# Fitting an antibody to a DUF3572 family protein

An acidic glutamate sits on a loop between helices in the target, a DUF3572 family protein from a Rhodospirillaceae bacterium. The binder facing it is an antibody Fv.

Target sequence: MKLARDRAEVLALQALAFIASDEDLLPRFLALTGMDVDGLRTAAGETGTLIAVMDFIMFDDTLVGRFAEFASLEPDVAGQIRFALAGPEVDPV

Starting binder: VH: QVQLVQSGAEVKKPGSSVKVSCKASGGLFGLEPISWVRQAPGQGLEWMGGIISSLDSTNYAQKFQGRVTITADESTSTAYMELSSLRSEDTAVYYCARLVIKGRQLTFDVWGKGTTVTVSS VL: QSVLTQPPSVSAAPGQKVTISCSGSSSNIGRLSVSWYQQLPGTAPKLLIYDNDKRPSGIPDRFSGSKSGTSATLGITGLQTGDEADYYCGTTSNSPNPKAVFGGGTKLTVL

Predicted starting complex, target first:
Amino acid sequence: MKLARDRAEVLALQALAFIASDEDLLPRFLALTGMDVDGLRTAAGETGTLIAVMDFIMFDDTLVGRFAEFASLEPDVAGQIRFALAGPEVDPV
Amino acid sequence: QVQLVQSGAEVKKPGSSVKVSCKASGGLFGLEPISWVRQAPGQGLEWMGGIISSLDSTNYAQKFQGRVTITADESTSTAYMELSSLRSEDTAVYYCARLVIKGRQLTFDVWGKGTTVTVSS
Amino acid sequence: QSVLTQPPSVSAAPGQKVTISCSGSSSNIGRLSVSWYQQLPGTAPKLLIYDNDKRPSGIPDRFSGSKSGTSATLGITGLQTGDEADYYCGTTSNSPNPKAVFGGGTKLTVL
């Protein structure tokens, strides 16, 4: 089932809120992306940031499961979100 | 880390409204859940509702549905709780608190110092 | 009545052990983790136990928690006069639209 781009953005923002409210995940995400808190706050709505959020979650099957539980989604929805955020750009560049 | 600074004490008459503020410093305001919890004199903690403003997500305890409005201003990092149609039973200390996931559970980890609201004629 | 039921008060002498119970239902404690909060006189609550049995940094190990079925228990050993406080259990739904509930609270007196 295909997610609409705007729905995927809403769900990815929920994924960002999940990370931002977790005491262990937020520092790991900031370290991985090279952002600080102010940078993340400024960039929170940007598609590139939301893609990075979904990539972070999808790297770890445990995080996929925790996010799915947090958002009341099926576990396979995380991949659908990531795919929809890429939109017309299906190549990695 | 995150600090929550609440507005000062209020004295109100029955039938009026009160709006309490909660200014956050530090953290990612708007993405972190903020709740309001009240405590009447000699009574326990009572969750009133909460907000995740970047998600446009608000939730209210059934007891307060229709009387409470929780809002936020992301530009000032300030959450607000407005309680209308005040009665003497609404006399309480009103806390704002931030929720954080510790392990697998959202918990109330940072609390404001509370705002005393007294409703009397 | 609170959805989560706690005894209104407990007491014990310094150095002793006390337990505080929290009884709920399958819709709360049965499916959600339990947290405990300490409220010293005249202060805001403070997180004491999260995720049923885990302590935040700075909480001594004489505070412990457990959960079985639809009930949770806070244990305090080596009681000190500074432990005299109100104690609340709570559950919070883990969602983008969180909902929380607290127990009625238990006043601990250290005699």

All structures and binding outcomes here are computed, not measured. Binder residues are marked VH or VL and numbered sequentially along each chain. Each round changes the parent sequence, meaning the best design so far.

## The acidic loop and its flanking helices

Round 1. VH V100, in CDR-H3, rests against target E23. Does V100M give the target a stronger partner?

Result: No, a far weaker one is predicted, and the parent sequence stays. The variant has no reliable placement on the target, so contacts cannot explain the loss.

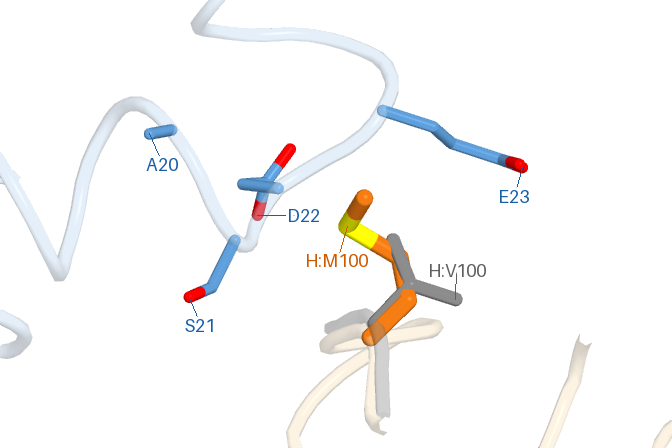
VH V100M beside target A20, S21, D22 and E23, with the old side chain gray, the new one orange and the target blue. The close-ups each come from a single predicted structure, whose polar contacts are dashed; a bond that most other predictions lack is treated as absent in the text.

Round 2. VH L28 nestles among target A20, L26, V37, L40 and R41. VH L55 lies against target L13, Q14 and A17, and VH R104 grazes target R66. Is L28Y+L55N+R104D likely to make the binder stickier?

Result: No, it is predicted to be far less sticky, with no dependable pose. Disturbing two largely hydrophobic patches is a plausible cause, though no single change can be blamed.

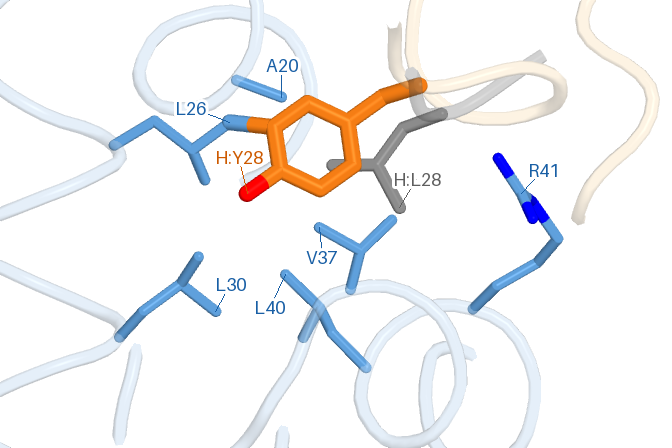
VH L28Y among target A20, L26, L30, V37, L40 and R41.

Round 3. VH I101 contacts target F18, S21, D22 and F70, and its backbone hydrogen-bonds to those of target S21 and E23. VH L106 has no steady contact, while VL N94 brushes target E69 and F70. How does VH I101R+VH L106R+VL N94G affect affinity?

Result: Predicted affinity increases, and this becomes the parent sequence. VH R101 keeps the backbone bonds, gives up target F18 and F70, and forms a salt bridge with target D22, although it lies near the like-charged target R66. VH R106 skims target F70, and VL G94 makes no steady contact.

Elsewhere, VH V100 gains contact with target S21 and D22, and VL S95 hydrogen-bonds to the target F70 backbone. VH G103 loses its bond to target R66, and VL P96 leaves target Q14 and A71. The salt bridge may contribute, but the changes are not tested separately.

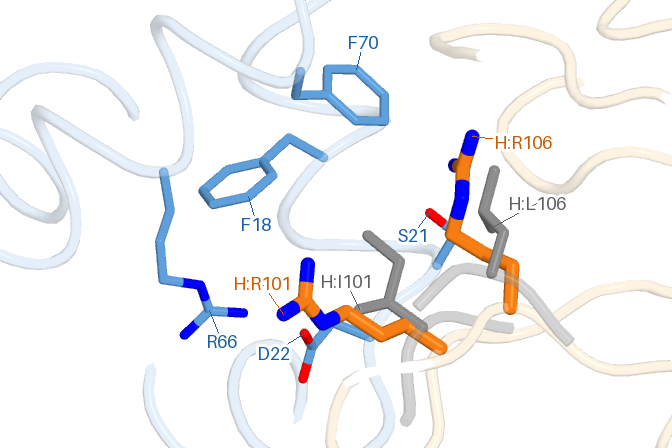
VH I101R+L106R with target F18, S21, D22, R66 and F70.

Round 4. VH L31, in CDR-H1, lies on a target helix at L16, A17 and A20. Does L31V leave binding intact?

Result: No, predicted binding is severely impaired, and the pose is uncertain. Valine is also hydrophobic, but may be too short to reach the small alanines.

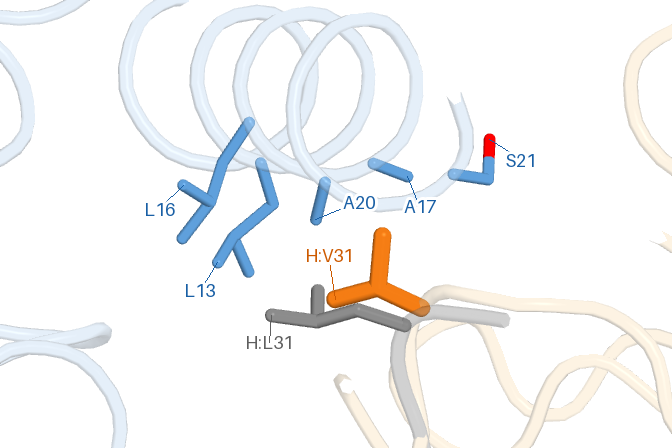
VH L31V overlaid on the parent pose, near target L13, L16, A17, A20 and S21.

Round 5. VH G103, in CDR-H3, lightly touches target E23. Is G103R better, worse or a tie?

Result: Far worse in the prediction, with no clear binding position. The loop may need glycine's small size or backbone freedom, even with an acidic partner available for arginine.

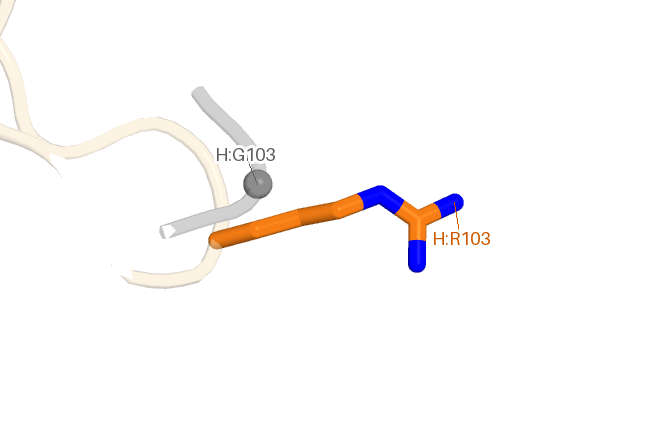
VH G103R, with no target residue close enough to draw.

## Where CDR-L3 meets the target

Round 6. VL S95 leans on target F70 and hydrogen-bonds to its backbone. Does S95Y make a stronger partner than the parent sequence?

Result: No, a weaker one is predicted. Tyrosine still contacts target F70 but loses the hydrogen bond, suggesting that serine's short reach places its hydroxyl better.

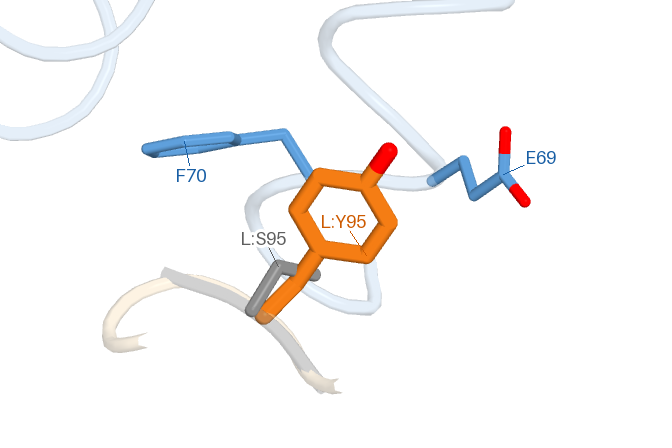
VL S95Y beside target E69 and F70.

Round 7. Neighboring VL P96 also sits against target F70. Is P96R likely to make the binder stickier?

Result: No, it is expected to be much less sticky. Arginine contacts and hydrogen-bonds to target Q14 instead. That bond apparently cannot replace proline's contact with the aromatic residue, or its stiffening of the loop.

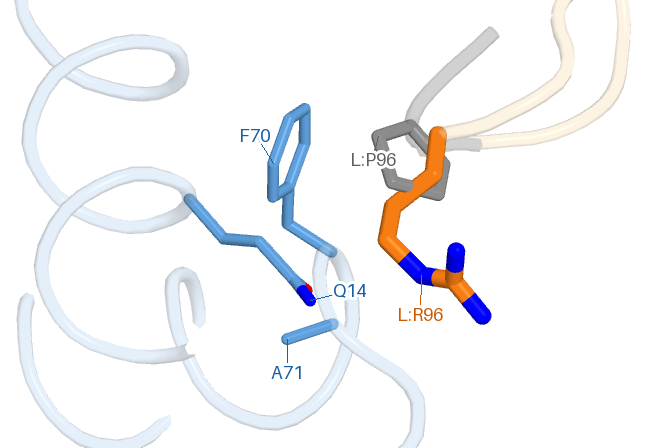
VL P96R with target Q14, F70 and A71.

## The helical face under CDR-H1 and CDR-H2

Round 8. VH S54, in CDR-H2, only just reaches target L13. What does S54F do to affinity?

Result: Computed affinity decreases. Phenylalanine finds a new contact at target A44, so the contacts do not explain the decline, though the ring may be too bulky here.

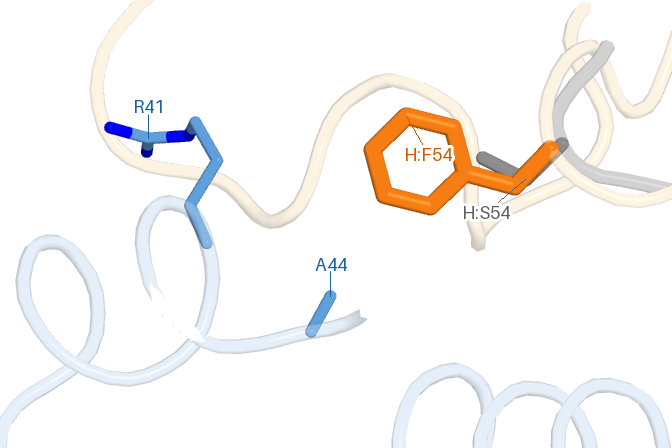
VH S54F near target R41 and A44.

Round 9. The backbone of VH G27, in CDR-H1, hydrogen-bonds to target R41. Does G27Q preserve binding?

Result: No, modelled binding suffers greatly, and no trustworthy pose emerges. Glycine may permit a backbone shape that presents this bond and seats the adjacent VH L28.

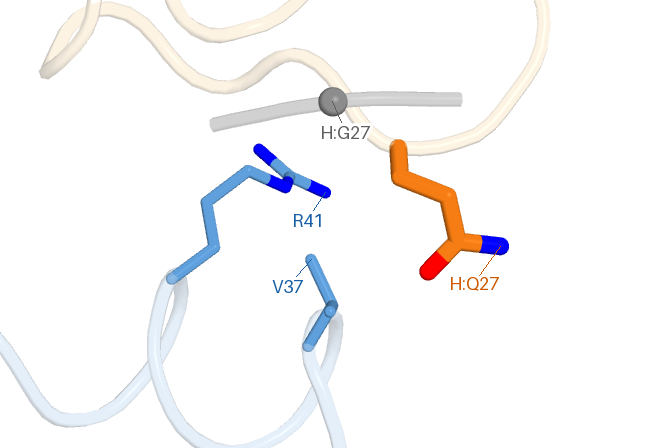
VH G27Q near target V37 and R41.

Round 10. VH L28 occupies the patch around target L26, V37 and L40. VH L31 covers target L16, A17 and A20, and VH L55 covers target L13, Q14 and A17. Does L28T+L31F+L55K rate as better, worse or a tie?

Result: Far worse as computed, with the placement unresolved. Shorter, bulkier and charged side chains may together spoil the fit of the leucines, but their separate effects are unknown.

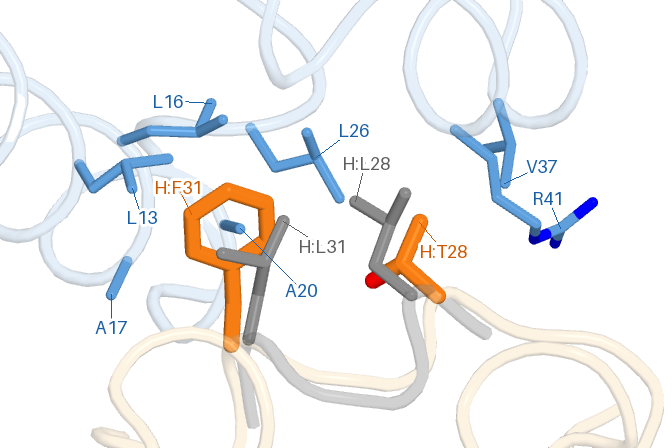
VH L28T+L31F overlaid on the parent pose, with target L13, L16, A17, A20, L26, V37 and R41.

## Around target residues 20 to 23

Round 11. VH V100 now touches target S21 and D22. Does V100N give the target a stronger partner?

Result: No, a much weaker one is predicted, without a settled pose. Although its target neighbors are polar, this position may serve nonpolar packing that an amide supplies poorly.

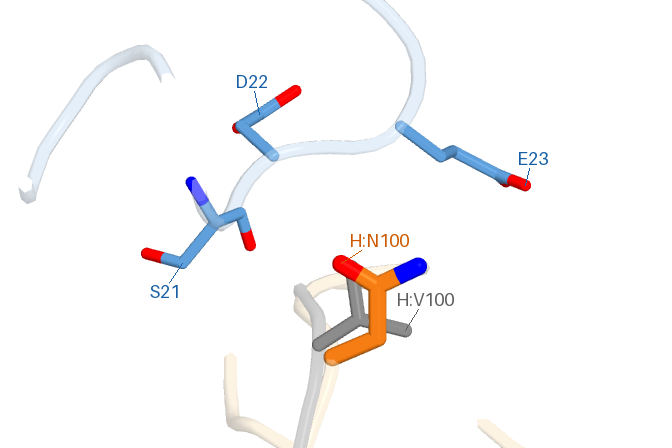
VH V100N overlaid on the parent pose, beside target S21, D22 and E23.

Round 12. VH K102 lies against target E23 and forms a salt bridge with it. Is K102N likely to make the binder stickier?

Result: No, it is modelled as far less sticky, and its placement is unreliable. Short, neutral asparagine cannot form the salt bridge, which probably accounts for the loss.

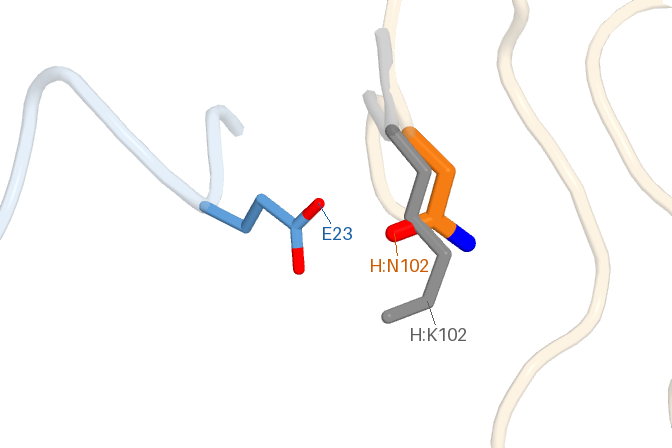
VH K102N overlaid on the parent pose, beside target E23.

Round 13. VH V100 contacts target S21 and D22. VH R101 pairs with target D22 and bonds to the target loop's backbone, while VL S95 bonds to target F70. How does VH V100A+VH R101G+VL S95N affect affinity?

Result: Predicted affinity falls sharply, leaving no convincing pose. Reduced packing, a missing charge and a floppier CDR-H3 could all contribute, as could the lost serine hydroxyl.

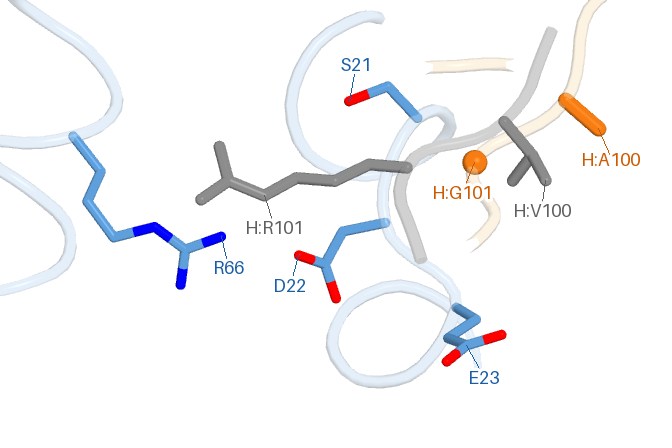
VH V100A+R101G with target S21, D22, E23 and R66.

Round 14. VH P33 grazes target S21, VH L55 rests on target L13, Q14 and A17, and VH K102 pairs with target E23. Does P33H+L55R+K102N leave binding intact?

Result: No, computed binding is badly impaired, and the pose is undetermined. K102N alone is already very damaging in round 12, so little can be inferred about the other two changes.

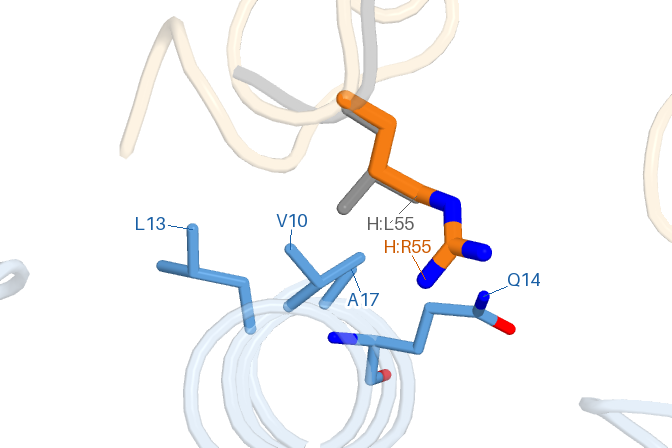
VH L55R overlaid on the parent pose, near target V10, L13, Q14 and A17.

Round 15. VH R101, near target R66, makes backbone hydrogen bonds with target S21 and E23 and a salt bridge with target D22. Is R101P better, worse or a tie?

Result: Far worse by prediction, with no secure placement. Proline lacks both the charge and a backbone NH, so it probably disrupts both kinds of pairing.

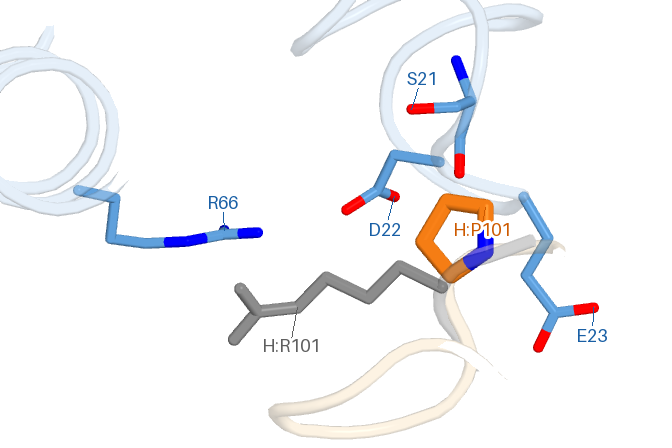
VH R101P overlaid on the parent pose, with target S21, D22, E23 and R66.

Round 16. VH E32, in CDR-H1, brushes target A20 and S21. Does E32Q make a stronger partner?

Result: Yes, a stronger one is predicted, and it becomes the parent sequence. Glutamine hydrogen-bonds to the target A20 backbone and contacts target S21, while VH V100 loses its close fit against target S21 and D22. The likely advantage is that an amide can donate a hydrogen bond to a carbonyl, which a carboxylate cannot. Removing negative charge near the acidic loop may also help.

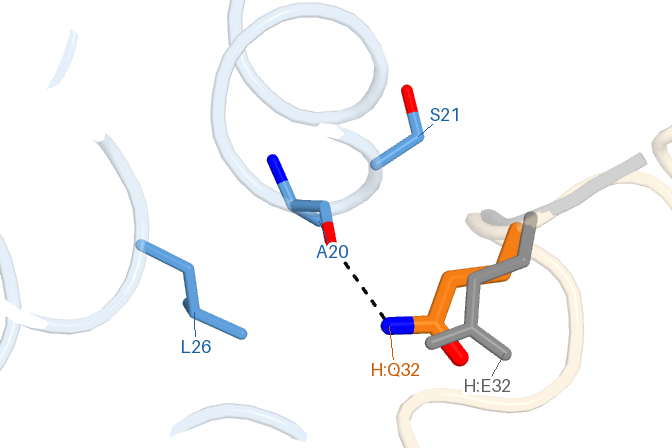
VH E32Q with target A20, S21 and L26.

Round 17. In this parent sequence, VH V100 only skims target S21. Is V100M likely to make the binder stickier?

Result: Yes, it is predicted to be stickier, and the change is kept. Methionine lies along target S21, D22 and E23, while VH Q32 loses its S21 contact but keeps its hydrogen bond. The same change fares very poorly in round 1, so the intervening changes presumably let the longer side chain fit, though which ones matter is unknown.

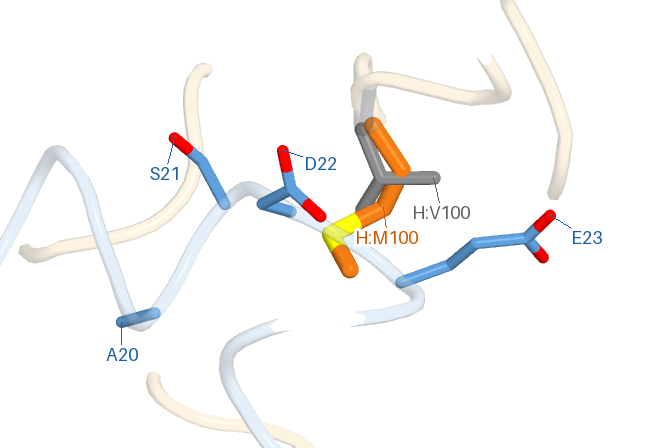
VH V100M beside target A20, S21, D22 and E23.

## The whole interface

The best design carries VH E32Q+V100M+I101R+L106R and VL N94G. It is predicted to bind far better than the start, with a confidently modelled interface.

Final binder: VH: QVQLVQSGAEVKKPGSSVKVSCKASGGLFGLQPISWVRQAPGQGLEWMGGIISSLDSTNYAQKFQGRVTITADESTSTAYMELSSLRSEDTAVYYCARLMRKGRQRTFDVWGKGTTVTVSS VL: QSVLTQPPSVSAAPGQKVTISCSGSSSNIGRLSVSWYQQLPGTAPKLLIYDNDKRPSGIPDRFSGSKSGTSATLGITGLQTGDEADYYCGTTSGSPNPKAVFGGGTKLTVL

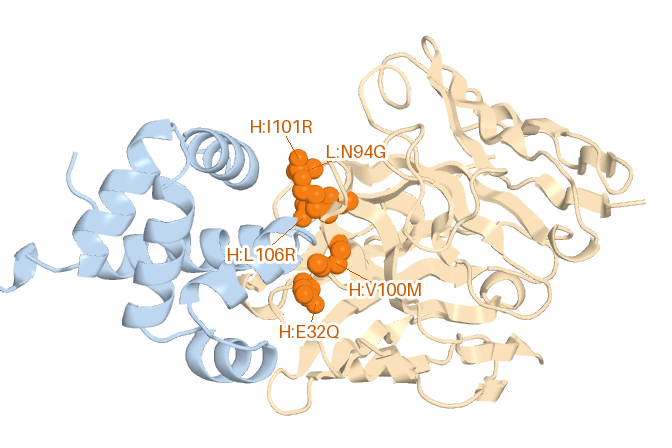
The final complex, with the target pale blue, the binder pale orange and side chains that differ from the start as orange spheres.

On the target's helical face, the predictions favor leucines at VH 28, 31 and 55, although only position 31 is tested alone. At the acidic loop, they favor positive VH R101 and K102 opposite target D22 and E23, with the backbone at VH 101 free to hydrogen-bond. Neutral VH Q32 suits the target A20 backbone, while VL S95 and P96 suit target F70. Methionine at VH 100 is favored only in the later sequence context.

The predictions argue against replacing the glycines at VH 27 and 103, shortening VH L31, neutralizing VH K102, or introducing asparagine at VH 100 or proline at VH 101. They also disfavor aromatic rings at VH 54 and VL 95 and arginine at VL 96, even where the larger side chain finds a new contact.